Target, small ribosomal subunit protein bS20 from an Acidimicrobiia bacterium: MPHTKSQEKRDRQAIANRGRNRAIRSELKTRTRHVEEAAASGDREAAEQALRIAQKRTDQAVAKGVLKKNTANRRKAKLERLVSSL

Starting minibinder, 94 residues: SIEEKIEEKYEELKKKYGDDEDNRLAYTLMLIHAKKAVEKLKEKGKDPEKYFKKMAEKAEKFMEKFAELKKDPEYMDKLPELVKKLFEEVVNNN

In silico complex, binder last:
Amino acid sequence: MPHTKSQEKRDRQAIANRGRNRAIRSELKTRTRHVEEAAASGDREAAEQALRIAQKRTDQAVAKGVLKKNTANRRKAKLERLVSSL
Amino acid sequence: SIEEKIEEKYEELKKKYGDDEDNRLAYTLMLIHAKKAVEKLKEKGKDPEKYFKKMAEKAEKFMEKFAELKKDPEYMDKLPELVKKLFEEVVNNN
């Protein structure tokens, strides 16, 4: 059976959405690792800067529906406590 | 140097216990507080090299129990304070 143009458009949009969500989750992992690395090096200023970026990206992921708010709050709290241990 | 020994120990722990997200949080906290313990020992006029074995033993025992304990969110909320106390014991109990 031939695909309709409407089905082809929906298929392309679904593929793009999955890719976007995967990229958002990947960026969250990267920002988390940057906080960890700055904190492990003992660089408070770099860790605080990395923390602000990670917090912003985490909040954006919640707004986009990629991450649940309670999960985001727990992850942010862990990073905040990590940086405050410096 | 003591700093190199500490870094090498935590790379060893990563190989032994893995480096999932919760383990990385524990390793990072341990690195922070081990470095603080070294500074406190130096301030007291003590040789941090003499305390490395005790720090390494405490870190190893901590990670042995951590695999089960990290499953408890309440435990994980307290993790920074628990790691801080672990290394304070090294500085204060000698």

The site is mostly helical. Target Ala39, Ala40, Leu82 and Leu86 offer a nonpolar surface, bordered by charged Arg33, Glu36, Lys78 and Arg81. The binder meets it with its second and fourth helices. All structures and binding effects here are computed rather than measured.

## Variant 1: p.Thr28His

Problem: What is the expected effect of p.Thr28His on binding?

Solution: It is expected to diminish binding greatly. Thr28, in the binder's second helix, nestles against target Glu36, Ala39, Ala40 and Leu82. Histidine yields no reliable bound structure, perhaps because its ring is too large for that space.

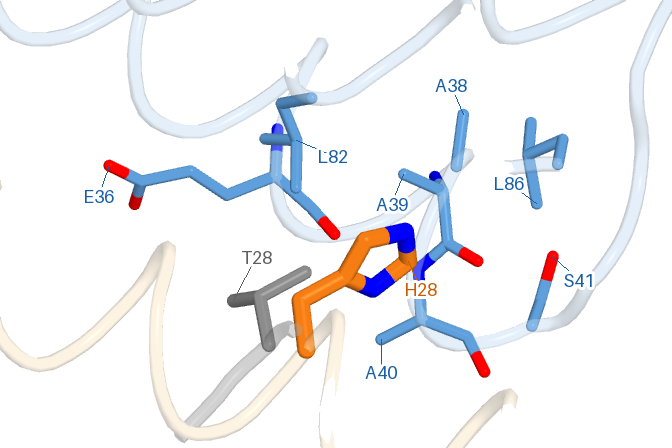
p.Thr28His overlaid on the earlier pose, with the old side chain gray, the new one orange, and target residues including Ala40 and Leu82 blue. Here and below, any dashes link polar atoms that lie close in one sampled model; some don't hold up in repeat predictions, and the text doesn't count them.

## Variant 2: p.Lys36Tyr

Problem: If we introduce p.Lys36Tyr, should the binder improve?

Solution: No, expect a steep decline. Binder Lys36 hydrogen-bonds to the backbone of target Ser85 and rests against target Leu86. Tyrosine leaves the docking uncertain; its rigid ring may be unable to serve both roles.

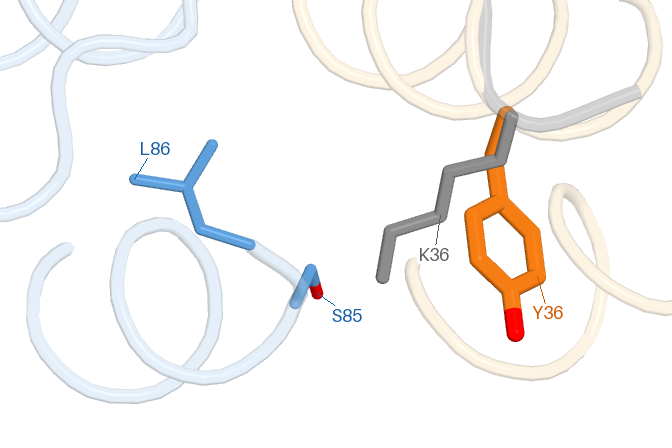
p.Lys36Tyr overlaid on the earlier pose, beside target Ser85 and Leu86.

## Variant 3: p.Ile32Val

Problem: Should I worry about what p.Ile32Val does to binding?

Solution: Yes, binding is predicted to worsen. Binder Ile32 touches target Ala39, Ser85 and Leu86. Valine, one carbon smaller, gives no dependable complex and may underfill this patch.

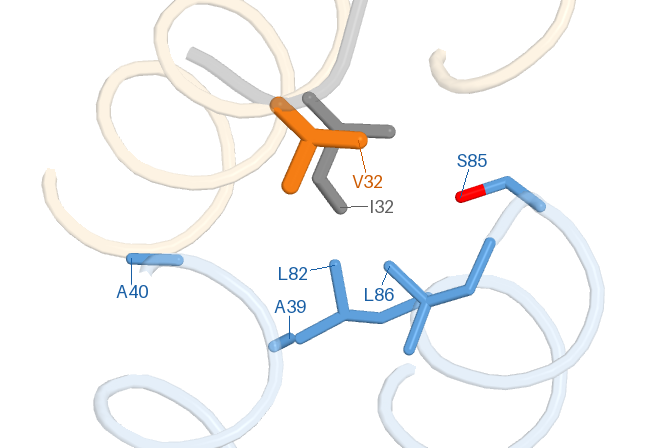
p.Ile32Val with target Ala39, Ser85 and Leu86.

## Variant 4: p.Asp77Ile

Problem: Is p.Asp77Ile likely to reinforce the interaction?

Solution: No, it is predicted to undermine it severely. Asp77, in the binder's fourth helix, makes a backbone hydrogen bond with target Arg81. Isoleucine has the same backbone yet docks unconvincingly, so that contact alone does not explain the loss.

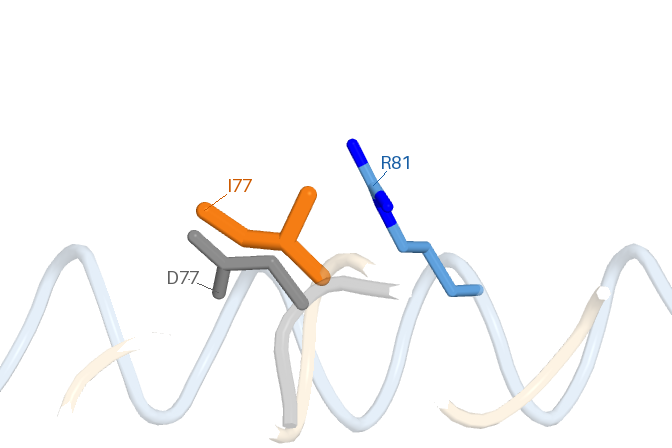
p.Asp77Ile overlaid on the earlier pose, beside target Arg81.

## Variant 5: p.Lys35Arg

Problem: Would p.Lys35Arg hurt the binder's grip?

Solution: No, the predicted grip improves, and this becomes the current lead. Arginine keeps lysine's hydrogen bond to the backbone of target Ala40. Binder Asp19 gains a salt bridge to target Arg33, which may outweigh some lost packing and binder Glu21 approaching the like-charged target Glu36.

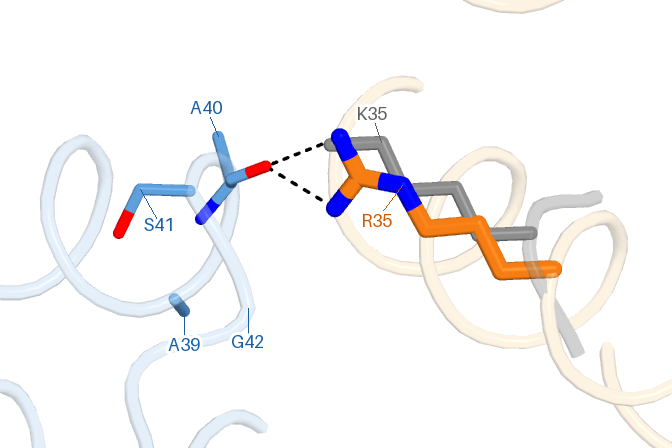
p.Lys35Arg with target Ala40 and Ser41.

## Variant 6: p.Arg24Asn

Problem: Should I expect p.Arg24Asn to boost binding?

Solution: No, expect a large decline. Although close to positive target Arg33, binder Arg24 lies against it and forms a salt bridge with target Glu36. Short, neutral asparagine gives no trustworthy pose, suggesting that the bridge outweighs the repulsion.

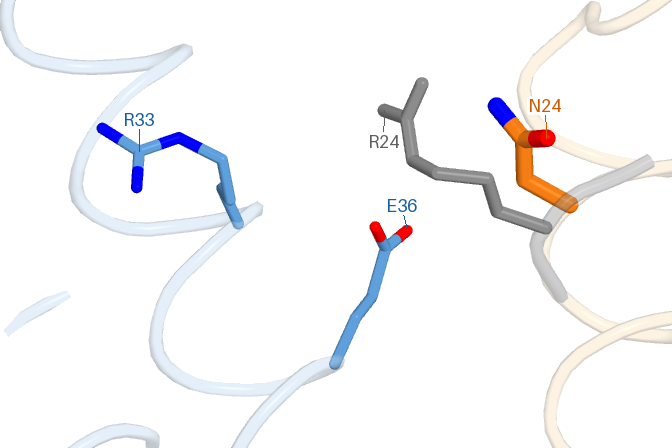
p.Arg24Asn with target Arg33 and Glu36.

## Variant 7: p.Asp22Glu

Problem: What should p.Asp22Glu do to binding?

Solution: It is expected to diminish binding sharply. Binder Asp22 pairs with target Lys78, whereas the longer glutamate finds no lasting partner. Binder Glu21 takes over the lysine, and the bridge to target Arg33 disappears. Reach seems to matter alongside charge.

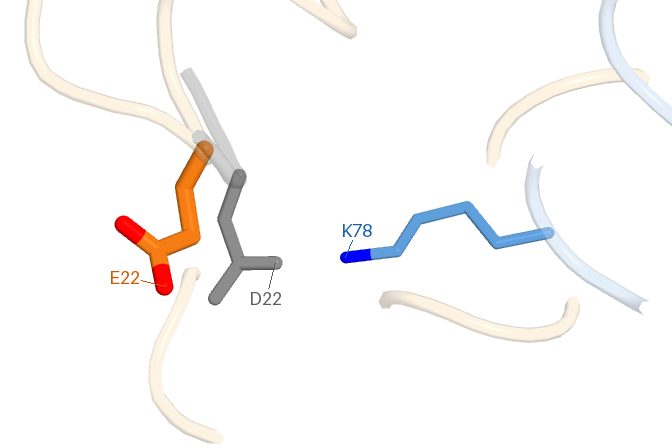
p.Asp22Glu with target Lys78.

## Variant 8: p.Tyr10Ile

Problem: Would introducing p.Tyr10Ile improve the binder?

Solution: No, expect a decline. Tyr10, in the binder's first helix, only grazes target Ala40. Isoleucine loses that touch, and the bridge to target Arg33 also goes. The ring may help position the binding helix.

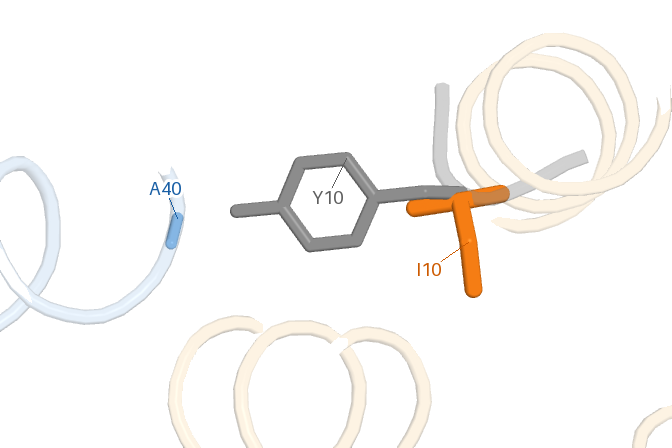
p.Tyr10Ile with target Ala40.

## Variant 9: p.Leu69Asn

Problem: Is p.Leu69Asn any cause for worry?

Solution: No, it is predicted to enhance binding and joins the current lead. Neither residue at this third-helix position holds a contact with the target, and binder Thr28 loses touch with target Ala39. The contacts do not explain the gain.

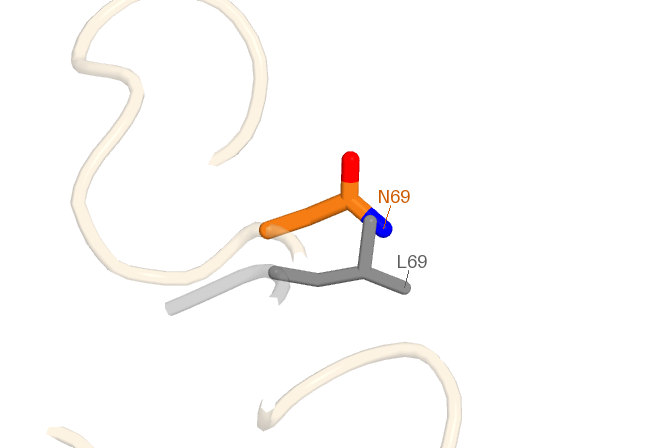
p.Leu69Asn, with no target residue near enough to draw.

## Variant 10: p.Leu86Ala

Problem: Is the interaction likely to be reinforced by p.Leu86Ala?

Solution: No, the modelled interaction is much weaker. The binder's own Leu86 makes no persistent target contact, nor does alanine. Shrinking it may shift the binder's helices: the salt bridge to target Lys78 vanishes while one to target Arg81 appears.

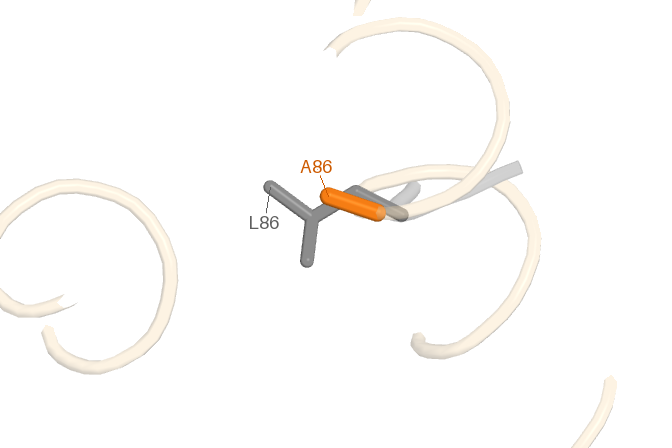
p.Leu86Ala, with no target residue in drawing range.

## Variant 11: p.Leu31Glu

Problem: Would p.Leu31Glu loosen the binder's hold?

Solution: Yes, the predicted hold weakens greatly. Both residues at binder position 31 sit against target Ala40, and neighboring packing even increases. The cost may come from partly burying a charge beside a methyl group.

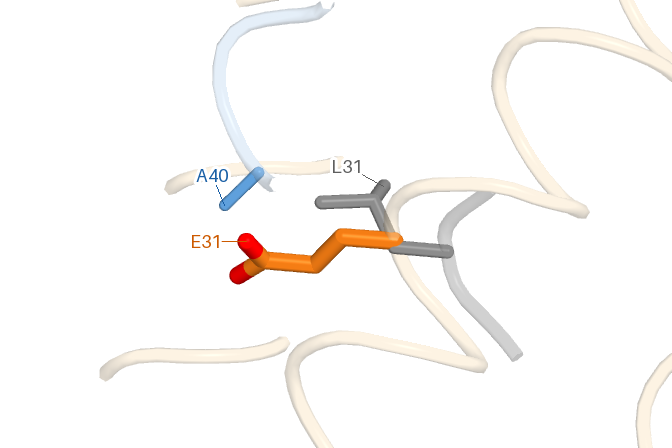
p.Leu31Glu with target Ala40.

## Variant 12: p.Arg24Tyr

Problem: Can we expect a boost from p.Arg24Tyr?

Solution: No, expect a major drop. Tyrosine cannot reproduce binder Arg24's salt bridge to target Glu36, and no convincing complex emerges. Bulk apparently cannot replace charge here.

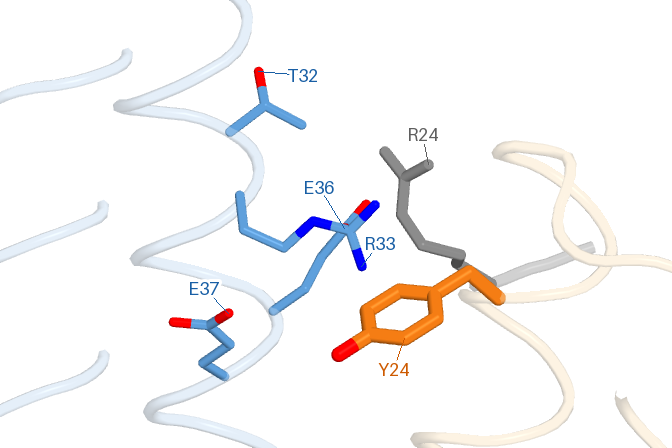
p.Arg24Tyr with target Arg33, Glu36 and Glu37.

## Variant 13: p.Leu29Met

Problem: How is p.Leu29Met expected to affect binding?

Solution: It is expected to diminish it. Binder Leu29 leans on target Leu82, and methionine reaches target Arg81 as well. Wider contact may not repay the cost of ordering a more flexible side chain.

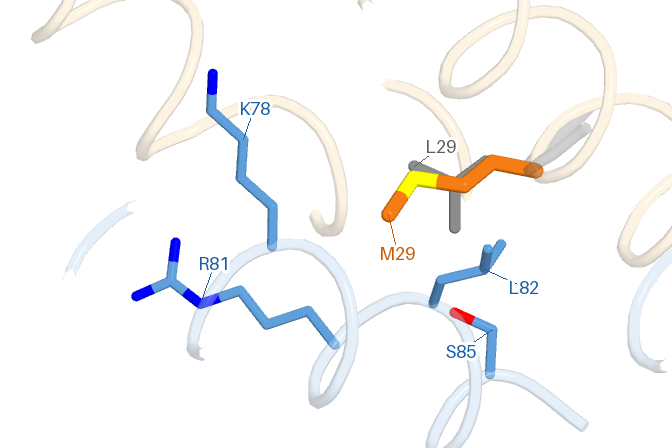
p.Leu29Met with target Arg81 and Leu82.

## Variant 14: p.Met76Gln

Problem: If we make p.Met76Gln, should the binder improve?

Solution: Yes, improvement is expected, and the mutation is kept. Binder Met76 merely brushes target Lys78 and Arg81. Glutamine hydrogen-bonds to that lysine, while binder Glu81 gains a salt bridge to target Arg81. An amide plausibly suits this charged edge better.

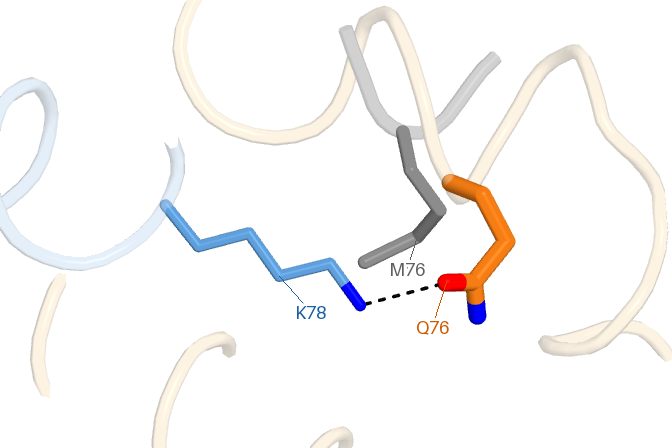
p.Met76Gln with target Lys78.

## Variant 15: p.Leu31Met

Problem: Should p.Leu31Met worry me?

Solution: Yes, predicted binding worsens. Methionine preserves the contact with target Ala40, and neighbors gain others. As with glutamate, extra contacts do not help, suggesting that leucine's branched, nonpolar shape fits better.

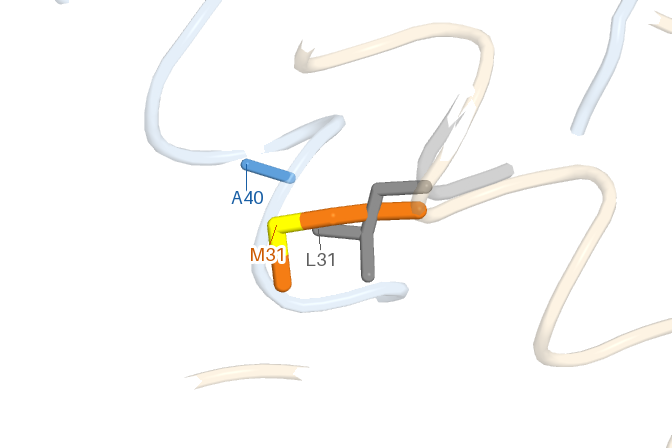
p.Leu31Met with target Ala40.

## Variant 16: p.His33Phe

Problem: Is p.His33Phe likely to strengthen the interaction?

Solution: Yes, it is predicted to, and it enters the current lead. Binder His33 scarcely reaches target Ser85, whereas phenylalanine settles against it. The larger, nonpolar ring may fill the space better, offsetting the loss of the salt bridge to target Arg81.

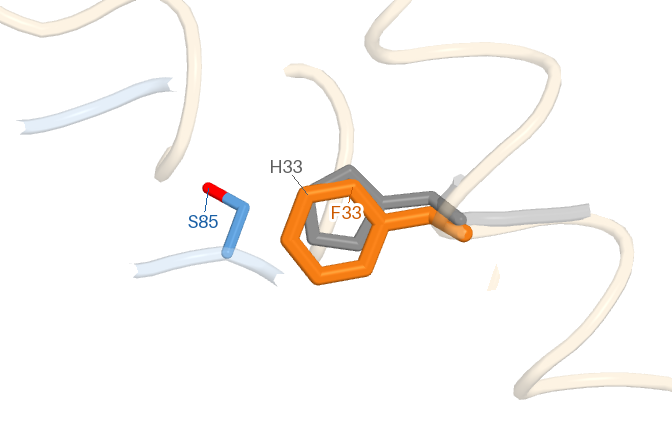
p.His33Phe with target Ser85.

## Variant 17: p.Lys36Ile

Problem: Would p.Lys36Ile hurt the grip?

Solution: Yes, the computed grip is far weaker, with no settled binding arrangement. Isoleucine's side chain cannot donate lysine's hydrogen bond to the backbone of target Ser85. Together with tyrosine, this points to a need for a long, flexible donor.

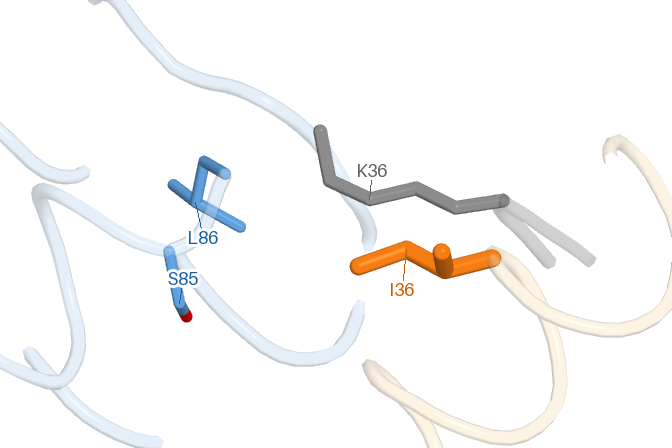
p.Lys36Ile with target Ser85 and Leu86.

## Variant 18: p.Arg24Asn

Problem: Should I expect p.Arg24Asn to boost binding in the current lead?

Solution: No, expect a decline, though milder than before. Binder Arg24's packing and salt bridge with target Glu36 dwindle to a faint touch, and binder Lys36 slips off target Leu86. The charge pair again appears important.

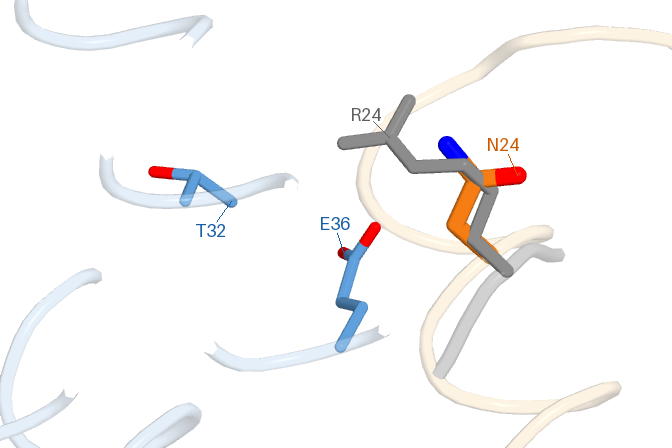
p.Arg24Asn with target Thr32 and Glu36.

## What this target wants

The best design carries p.Lys35Arg, p.Leu69Asn, p.Met76Gln and p.His33Phe, and is predicted to bind far better than the start, with a confidently modelled interface.

Final sequence: SIEEKIEEKYEELKKKYGDDEDNRLAYTLMLIFARKAVEKLKEKGKDPEKYFKKMAEKAEKFMEKFAENKKDPEYQDKLPELVKKLFEEVVNNN

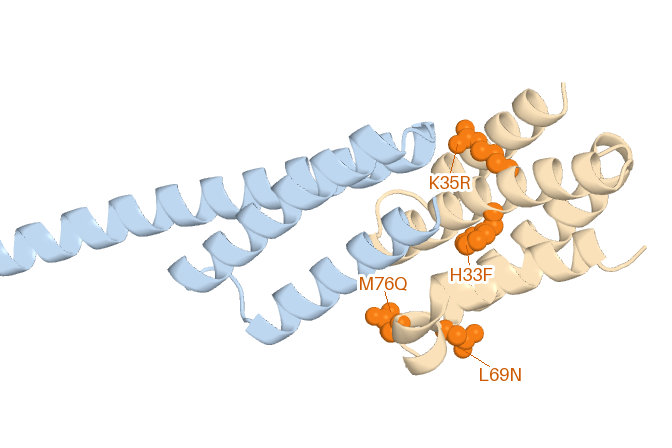
The final complex, with the target pale blue, the binder pale orange and the changed side chains as orange spheres.

The predictions favor a closely fitted second helix, with binder Leu25, Thr28, Leu29, Leu31 and Ile32 covering target Ala40, Leu82 and Leu86. They prefer a small residue at binder position 28, branched nonpolar ones at 29, 31 and 32, and aromatic rings at 10 and 33.

Around that center, they favor polar groups with suitable reach: binder Asp22 and Gln76 for target Lys78, binder Arg24 for target Glu36, and binder Arg35 and Lys36 for the target backbone at Ala40 and Ser85. They also favor keeping binder Asp77 and, away from the interface, Asn69 and Leu86.

The changes they disfavor in the binder are added bulk at 28, a smaller residue at 32, methionine at 29 or 31, an acid at 31, a longer acid at 22, and loss of the long, positive side chains at 24 and 36.